# A nanobody interface on a Bacillus PqqD family protein

The starting design was a nanobody (VHH) of 122 residues, modelled against a PqqD family protein from Bacillus. It lay across a surface formed by helices and an adjoining strand.

Target sequence: MLRILLNKDLLVYEENNEMILINMVKNKFYALDYMGTVIWKEIVREKNVKKIIEYICNEFNAEYQEVEDDILNFIFELKKAGVIKIA

Starting nanobody: EVQLVESGGGLVQPGGSLRLSCAASGFFFGGSDMSWVRQAPGKGLEWVADINSHGGKTYYVDSVKGRFTISRDNAKKSLYLQMNSLRAEDTAVYYCARNRHGRLEGEPSFHRGQGTLVTVSS

Folding the sequences together gives this model.
Amino acid sequence: MLRILLNKDLLVYEENNEMILINMVKNKFYALDYMGTVIWKEIVREKNVKKIIEYICNEFNAEYQEVEDDILNFIFELKKAGVIKIA
Amino acid sequence: EVQLVESGGGLVQPGGSLRLSCAASGFFFGGSDMSWVRQAPGKGLEWVADINSHGGKTYYVDSVKGRFTISRDNAKKSLYLQMNSLRAEDTAVYYCARNRHGRLEGEPSFHRGQGTLVTVSS
Repeated sequence: MLRILLNKDLLVYEENNEMILINMVKNKFYALDYMGTVIWKEIVREKNVKKIIEYICNEFNAEYQEVEDDILNFIFELKKAGVIKIA
Repeated sequence: EVQLVESGGGLVQPGGSLRLSCAASGFFFGGSDMSWVRQAPGKGLEWVADINSHGGKTYYVDSVKGRFTISRDNAKKSLYLQMNSLRAEDTAVYYCARNRHGRLEGEPSFHRGQGTLVTVSS
């Protein structure tokens, strides 16, 4: 089971339903598009990956397997950017 | 993995039409913004057209406005470019591109396929 831990040194800027996440420790910006912002907000609210996938599937009437692949890739990129940690 | 396969290119006379298609797999197509980009022989990449995930917003480079139409079918996971009134200057390899949901500064903002060649010649 994947567990997501948010980086506590993160600044968030949101405009026009898009976000910029700023890792203050690494001094790096991670820019999110609309869907990335939706997924990020759900990650913040719910740290259970299966529930996040289910939320996106239901909200966007999408196939579980495709959403799962996309979200897992996105979560891995967030980890690489130092925005989250995975236990 | 993200896969994008372009098709529909070919040789066409000036004033002619072509319809390009892109088959997408390995990602949530209905949640992704998509683009067509092109590369003329010996030139750099040029953004041609963009369409948001639900098809409600489109943008075009000025040189193709009124002649090209970008569209998508989310059920078929397909992206299209209808090209009318083709000109010699439209000769290029055309790439289907998927915009990433997030990116670090300095990283590529999209994935692309291998492209399909469009040649406009008399």

All structures and binding effects described here were predicted by computation, and none was measured in a laboratory. Residues are numbered sequentially along each chain, without an antibody numbering scheme.

The nanobody's third binding loop, CDR3, ran beside the target strand, with His101, Arg103 and Glu105 forming backbone hydrogen bonds to target Asp33, Ala31 and Phe29, respectively. In CDR1, Phe28 rested against target Phe60, Ala62, Val67 and Asp70. Binder Lys77, Arg98 and Arg100 formed salt bridges with target Glu66, Asp70 and Glu77, while the binder's own Asp33 lay near the like-charged target Asp33.

## The middle of CDR3 and the edge of CDR2

Step 1, His101→Leu in CDR3, was predicted to bind more tightly than the start and became the running best. Histidine had hydrogen-bonded to target Asp33 and Asp70 while touching Met35, Gly36 and Phe74. Leucine gave up those side-chain bonds but kept the backbone bond to Asp33, retained the nonpolar neighbours and reached target Ile39. Better hydrophobic contact may have outweighed the lost polar bonds.

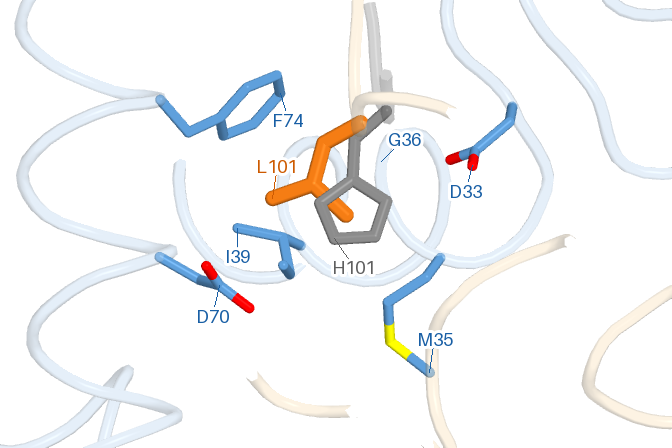
His101→Leu, with the old side chain in gray, the new one in orange, and target Asp33, Met35, Gly36, Ile39, Asp70 and Phe74 in blue. In every panel, a dashed line is a polar contact in that particular model; the text counts only contacts that most of the models share.

In step 2, Gly55→Asp in CDR2 was predicted to be beneficial and was carried forward. Neither residue made a lasting contact with the target, so the contacts do not explain the gain.

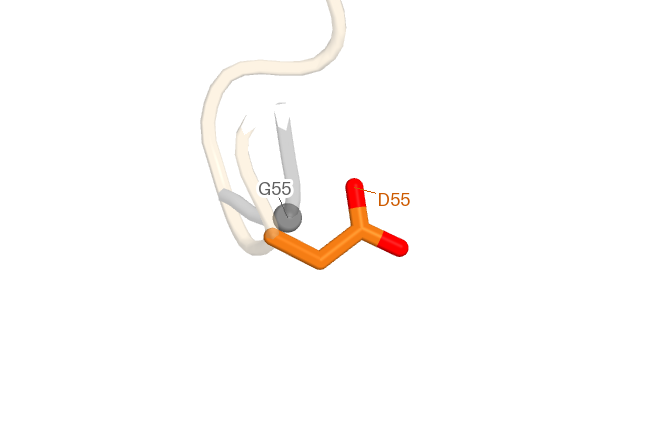
Gly55→Asp, with no target residue close enough to be drawn.

## CDR3 along the target strand

Step 3 introduced Leu104→Val, which was predicted to be deleterious, so leucine stayed. Leucine had touched target Tyr30 and Ala81, whereas valine reached only Tyr30. Both side chains are hydrophobic, but valine is shorter and probably covered this surface less well.

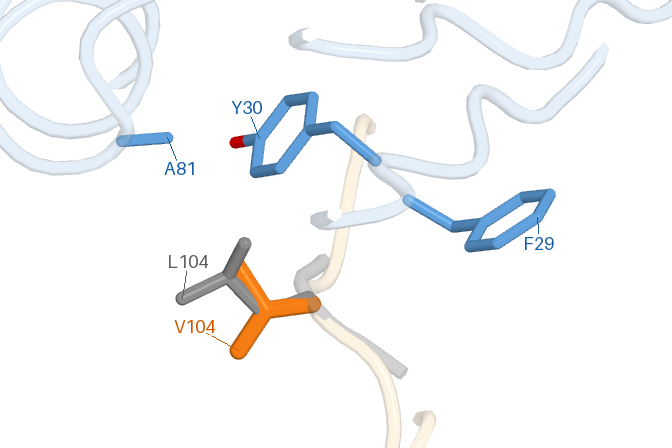
Leu104→Val beside target Phe29, Tyr30 and Ala81.

Glu105→Val, in step 4, was predicted to destabilize the complex greatly and was dropped. Glutamate had lain against target Phe29 and paired with its backbone. Valine instead bonded to the backbone of target Ala31 and touched Asp33, while binder Leu104 lost target Ala81. The switch of partner suggests that the loop had shifted along the strand. A side-chain change can thus disturb a contact made through the backbone.

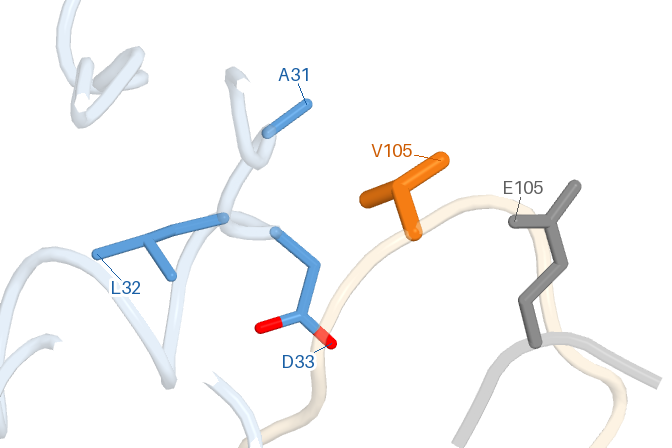
Glu105→Val near target Ala31, Leu32 and Asp33, with the old binder laid onto the new pose.

## Around the target helices

With Arg100→Ser in CDR3, step 5 was predicted to bind more weakly, and arginine was retained. In the running best, Arg100 only grazed target Asp33 and Glu77, and serine kept just the faint contact with Asp33. Next door, binder Leu101 lost its contacts with target Ile39 and Asp70. Arginine may have helped position the loop, or supplied useful positive charge near an acidic surface.

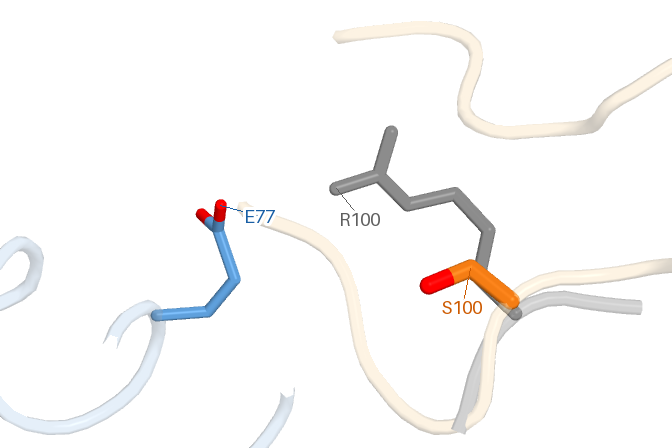
Arg100→Ser near target Glu77.

Step 6, His54→Trp in CDR2, was predicted to be damaging and was set aside. Both rings rested against target Tyr34, so the larger one found no additional steady partner. Its bulk may have been awkward here, although the contacts showed no clear cause.

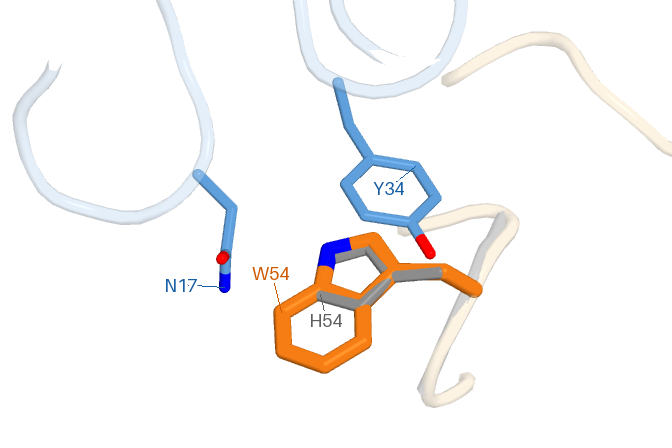
His54→Trp beside target Asn17 and Tyr34.

Step 7 combined Phe28→Gly/Gly102→Ser, in CDR1 and CDR3, and was predicted to be strongly deleterious. Phe28 had nestled among target Met35, Phe60, Ala62 and Val67, while Gly102 had skimmed target Tyr30, Ala31, Leu32 and Phe74. The variant could not be placed reliably on the target and was discarded. Removing an aromatic ring from a hydrophobic patch is a plausible cause, but the effects of the two changes could not be separated.

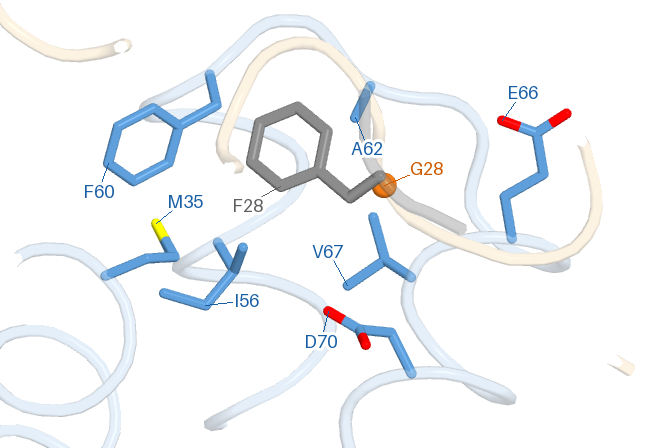
Phe28→Gly with target Met35, Ile56, Phe60, Ala62, Glu66, Val67 and Asp70.

## The flanks and centre of CDR3

In step 8, Arg98→Lys/Glu105→Trp was predicted to bind far more weakly, and neither change was kept. Lysine preserved the positive charge but did not maintain arginine's salt bridge to target Asp70, perhaps because it is shorter and offers fewer hydrogen-bonding geometries. Tryptophan kept the backbone bond to target Phe29 but no longer lay snugly against that residue. Either loss could have contributed.

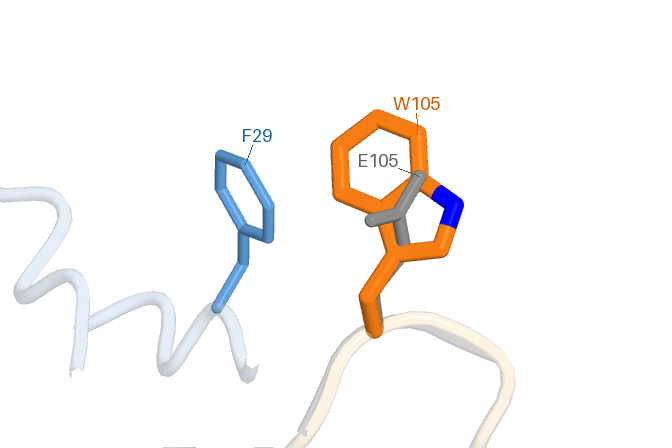
Glu105→Trp beside target Phe29.

Step 9, Leu101→His/Gly102→Ile, was predicted to stabilize the complex. The restored histidine regained its side-chain hydrogen bond to target Asp33. Where glycine had made only glancing contact, isoleucine settled against target Tyr30, Leu32, Phe74 and Glu77. The gain came even though binder Leu104 lost target Ala81 and binder Glu105 lost its backbone bond to target Phe29.

Filling this largely hydrophobic space is an attractive explanation, particularly as leucine had outperformed histidine in step 1. However, isoleucine was not tried as a lone change, and the neighbours may have worked together. The running best now carried Asp55, His101 and Ile102.

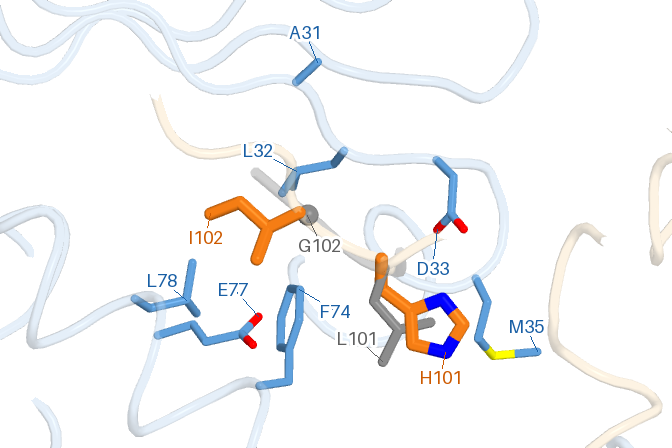
Leu101→His/Gly102→Ile among target Ala31, Leu32, Asp33, Met35, Phe74, Glu77 and Leu78.

Arg103→Tyr, in step 10, was predicted to be neutral and was not adopted. Tyrosine preserved the backbone bond to target Ala31 and also leaned on that residue. Binder Ile102 reached target Leu78, Leu104 reached target Lys28, and Glu105 recovered its bond to target Phe29. These added contacts brought no clear benefit, which suggests that position 103 served mainly through its backbone.

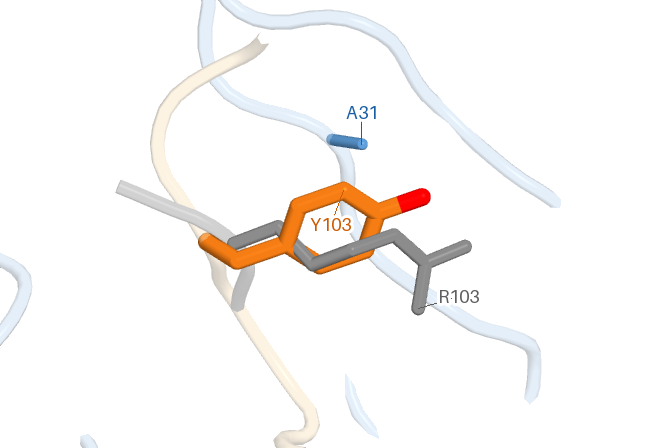
Arg103→Tyr beside target Ala31.

## The CDR2 face

Step 11 made the change Asn52→Lys, which was predicted to be advantageous and joined the running best. Asparagine had no stable partner, whereas the longer, positively charged lysine formed a salt bridge with target Glu18. Binder Asp33 also lay near that glutamate, so lysine may have eased the repulsion between them. Along the strand, binder Leu104 gained target Lys28, and Glu105 regained its backbone bond to target Phe29.

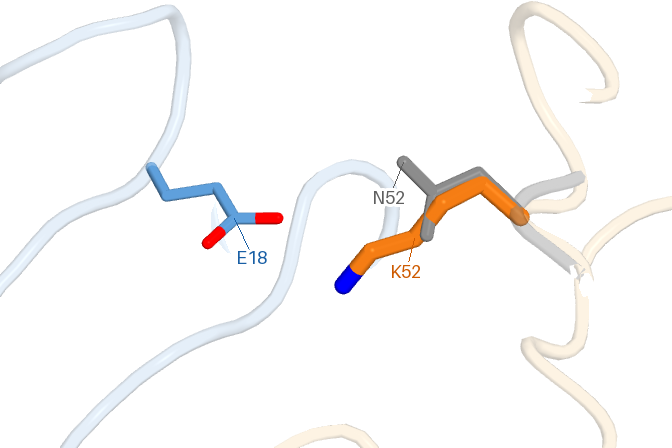
Asn52→Lys near target Glu18.

## Around target Met35

In step 12, His101→Asn was predicted to be severely damaging, and histidine stayed. Asparagine kept the backbone and side-chain bonds to target Asp33 and still touched Met35 and Phe74, but it lost Gly36. Binder Ile102 gained target Leu78. These modest differences only partly explain so large an effect. Since nonpolar leucine had done well here earlier, filling the site probably mattered more than hydrogen bonding alone.

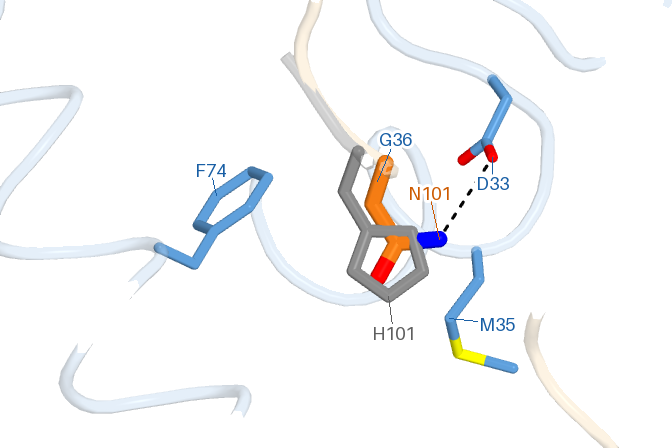
His101→Asn among target Asp33, Met35, Gly36 and Phe74.

Gly31→Gln in CDR1, step 13, was predicted to destabilize the complex markedly and was rejected. Glycine had only brushed target Met35, while glutamine pressed against Met35 and Phe60. The new contact may have placed a polar amide on a hydrophobic surface or crowded the patch used by binder Phe28. The loop may also have needed a backbone shape that glycine adopts easily.

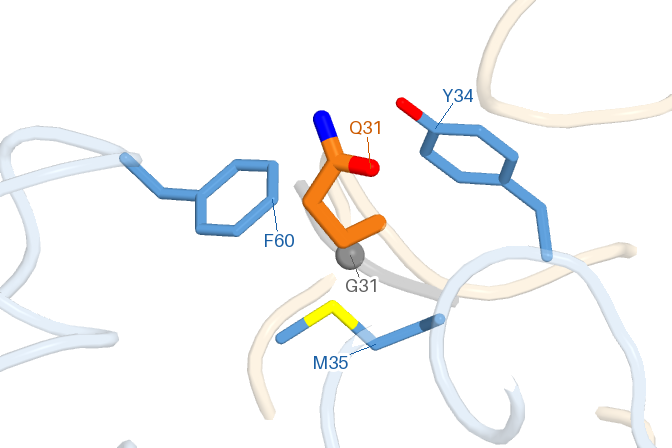
Gly31→Gln near target Tyr34, Met35 and Phe60.

Step 14, His101→Met/Arg103→Tyr, was predicted to bind more weakly and left the running best unchanged. Methionine extended to target Ile39 and Asp70 but lacked histidine's side-chain bond to Asp33. Tyrosine kept arginine's contacts with target Ala31. Because Arg103→Tyr alone had been neutral in step 10, methionine was the likelier cause. Its contacts resembled those of leucine in step 1, so its greater flexibility or the presence of Ile102 may have made the difference.

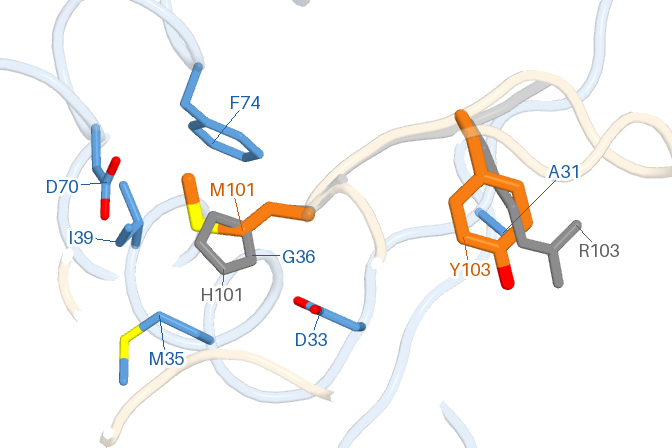
His101→Met/Arg103→Tyr with target Ala31, Asp33, Met35, Gly36, Ile39, Asp70 and Phe74.

## The strand edge and the CDR1 patch

For step 15, Leu104→Glu was predicted to be tolerated, with no clear gain, so leucine remained. Leucine had lain against target Lys28 and Tyr30. Glutamate kept the Tyr30 contact and formed a salt bridge with Lys28, apparently an even exchange of nonpolar contact for charge pairing. Taken with valine in step 3, this suggests that reach mattered more here than hydrophobicity.

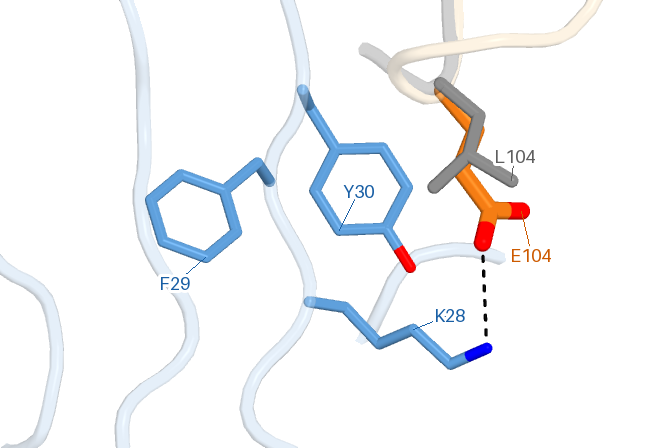
Leu104→Glu beside target Lys28, Phe29 and Tyr30.

Step 16, Phe28→Asp in CDR1, was predicted to be highly deleterious and was discarded. Phenylalanine had covered target Met35, Phe60, Ala62 and Val67, with a backbone hydrogen bond to Asp70. With aspartate, no dependable binding arrangement emerged. The change removed a large nonpolar surface and would probably have put negative charge near target Glu66 and Asp70. Unlike step 7, this variant isolated the importance of position 28.

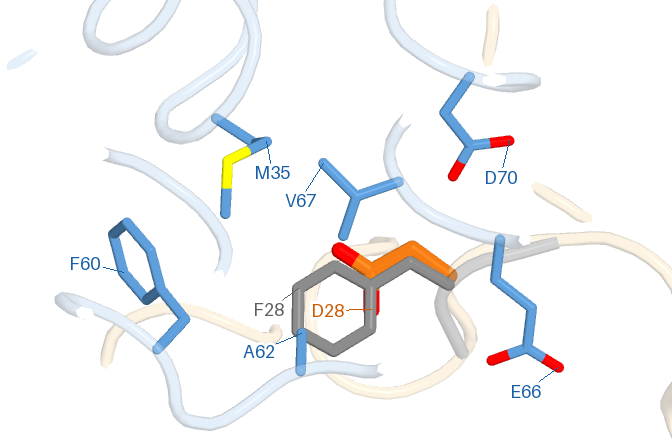
Phe28→Asp laid onto the earlier design's pose, with target Met35, Phe60, Ala62, Glu66, Val67 and Asp70.

Arg103→Lys in CDR3 was predicted to bind about as tightly as the running best in step 17, and arginine was kept. Lysine maintained the backbone bond to target Ala31 without resting against that residue, and binder Leu104 lost target Lys28. As with tyrosine, backbone pairing seemed to matter more than the side chain.

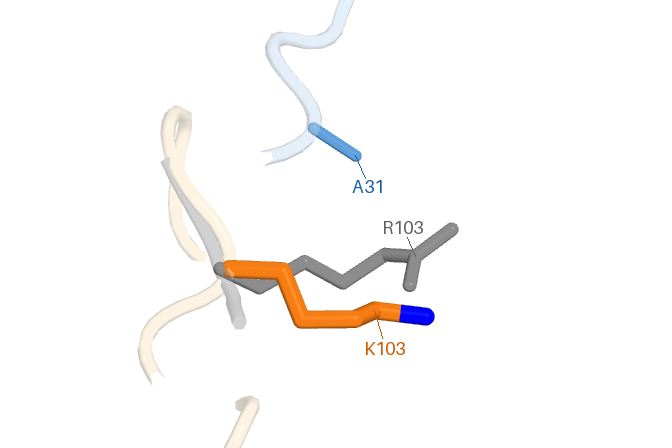
Arg103→Lys beside target Ala31.

## Target Tyr34 and the acidic helix

In step 18, His54→Asn in CDR2 was predicted to be neutral and was not carried forward. Asparagine touched target Tyr34 as histidine had. Tryptophan had made the same contact but fared worse, so this position appeared to suit a modest side chain, with no need for a ring.

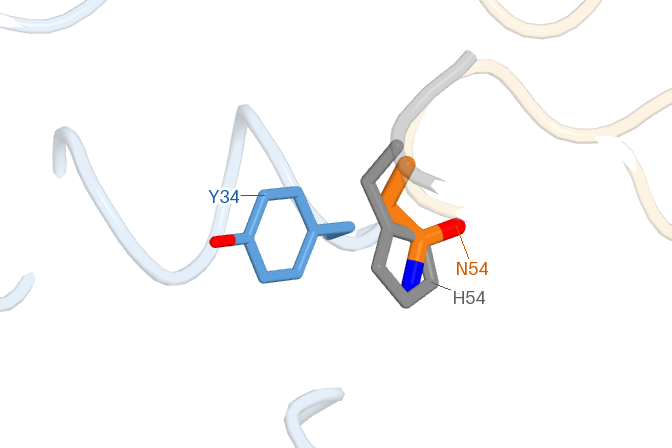
His54→Asn beside target Tyr34.

Step 19, Arg98→Tyr/Arg100→Tyr in CDR3, was predicted to destabilize the complex, and both arginines stayed. Tyr98 replaced the salt bridge to target Asp70 with a hydrogen bond, and Tyr100 lost the faint contact with target Glu77. Binder His101 gained a hydrogen bond to Asp70, which evidently did not compensate. Removing positive charge beside an acidic helix was probably costly, though neither change could be singled out.

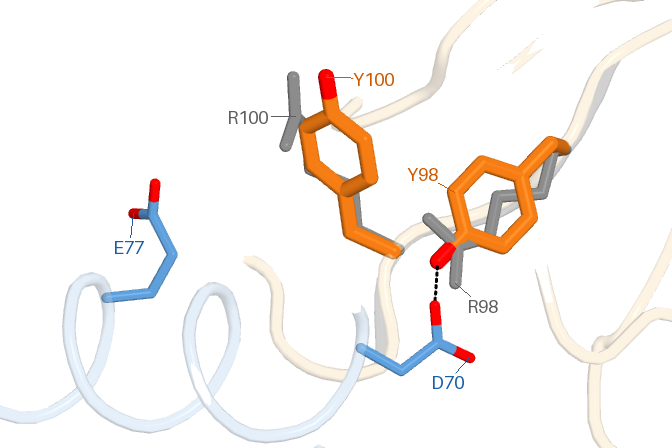
Arg98→Tyr/Arg100→Tyr near target Asp70 and Glu77.

## The interface as a whole

The best design overall was the one from step 11. It differed from the start by Asn52→Lys/Gly55→Asp/Gly102→Ile and was predicted to bind far more tightly, with a confidently modelled interface.

Final nanobody: EVQLVESGGGLVQPGGSLRLSCAASGFFFGGSDMSWVRQAPGKGLEWVADIKSHDGKTYYVDSVKGRFTISRDNAKKSLYLQMNSLRAEDTAVYYCARNRHIRLEGEPSFHRGQGTLVTVSS

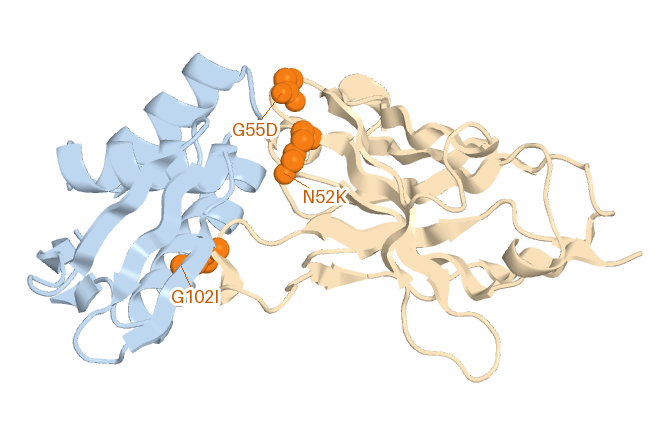
The whole final complex, with the target in pale blue, the binder in pale orange and the side chains that differ from the start as orange spheres.

Against this target, the predictions favored hydrophobic contact on the helices combined with backbone pairing along the strand. Binder position 28 suited a large nonpolar ring against the target's Phe60 patch. At the centre, the preferred pair was His101 with Ile102, which bonded to target Asp33 and filled the space around Tyr30, Leu32 and Phe74. Along the strand, binder position 103 accepted arginine, lysine or tyrosine, position 104 accepted leucine or glutamate, and position 105 was best left as glutamate.

Around that core, the predictions favored positive side chains facing the target's acids: binder Lys52 at Glu18, Lys77 at Glu66 and Arg98 at Asp70, with Arg100 nearby. Binder Asp55 was also favored, without an evident contact. They disfavored aspartate at binder position 28, glutamine in place of Gly31, a bulky ring at 54, a small polar residue at 101, a shortened side chain at 104, and loss of the arginines facing the acidic helix.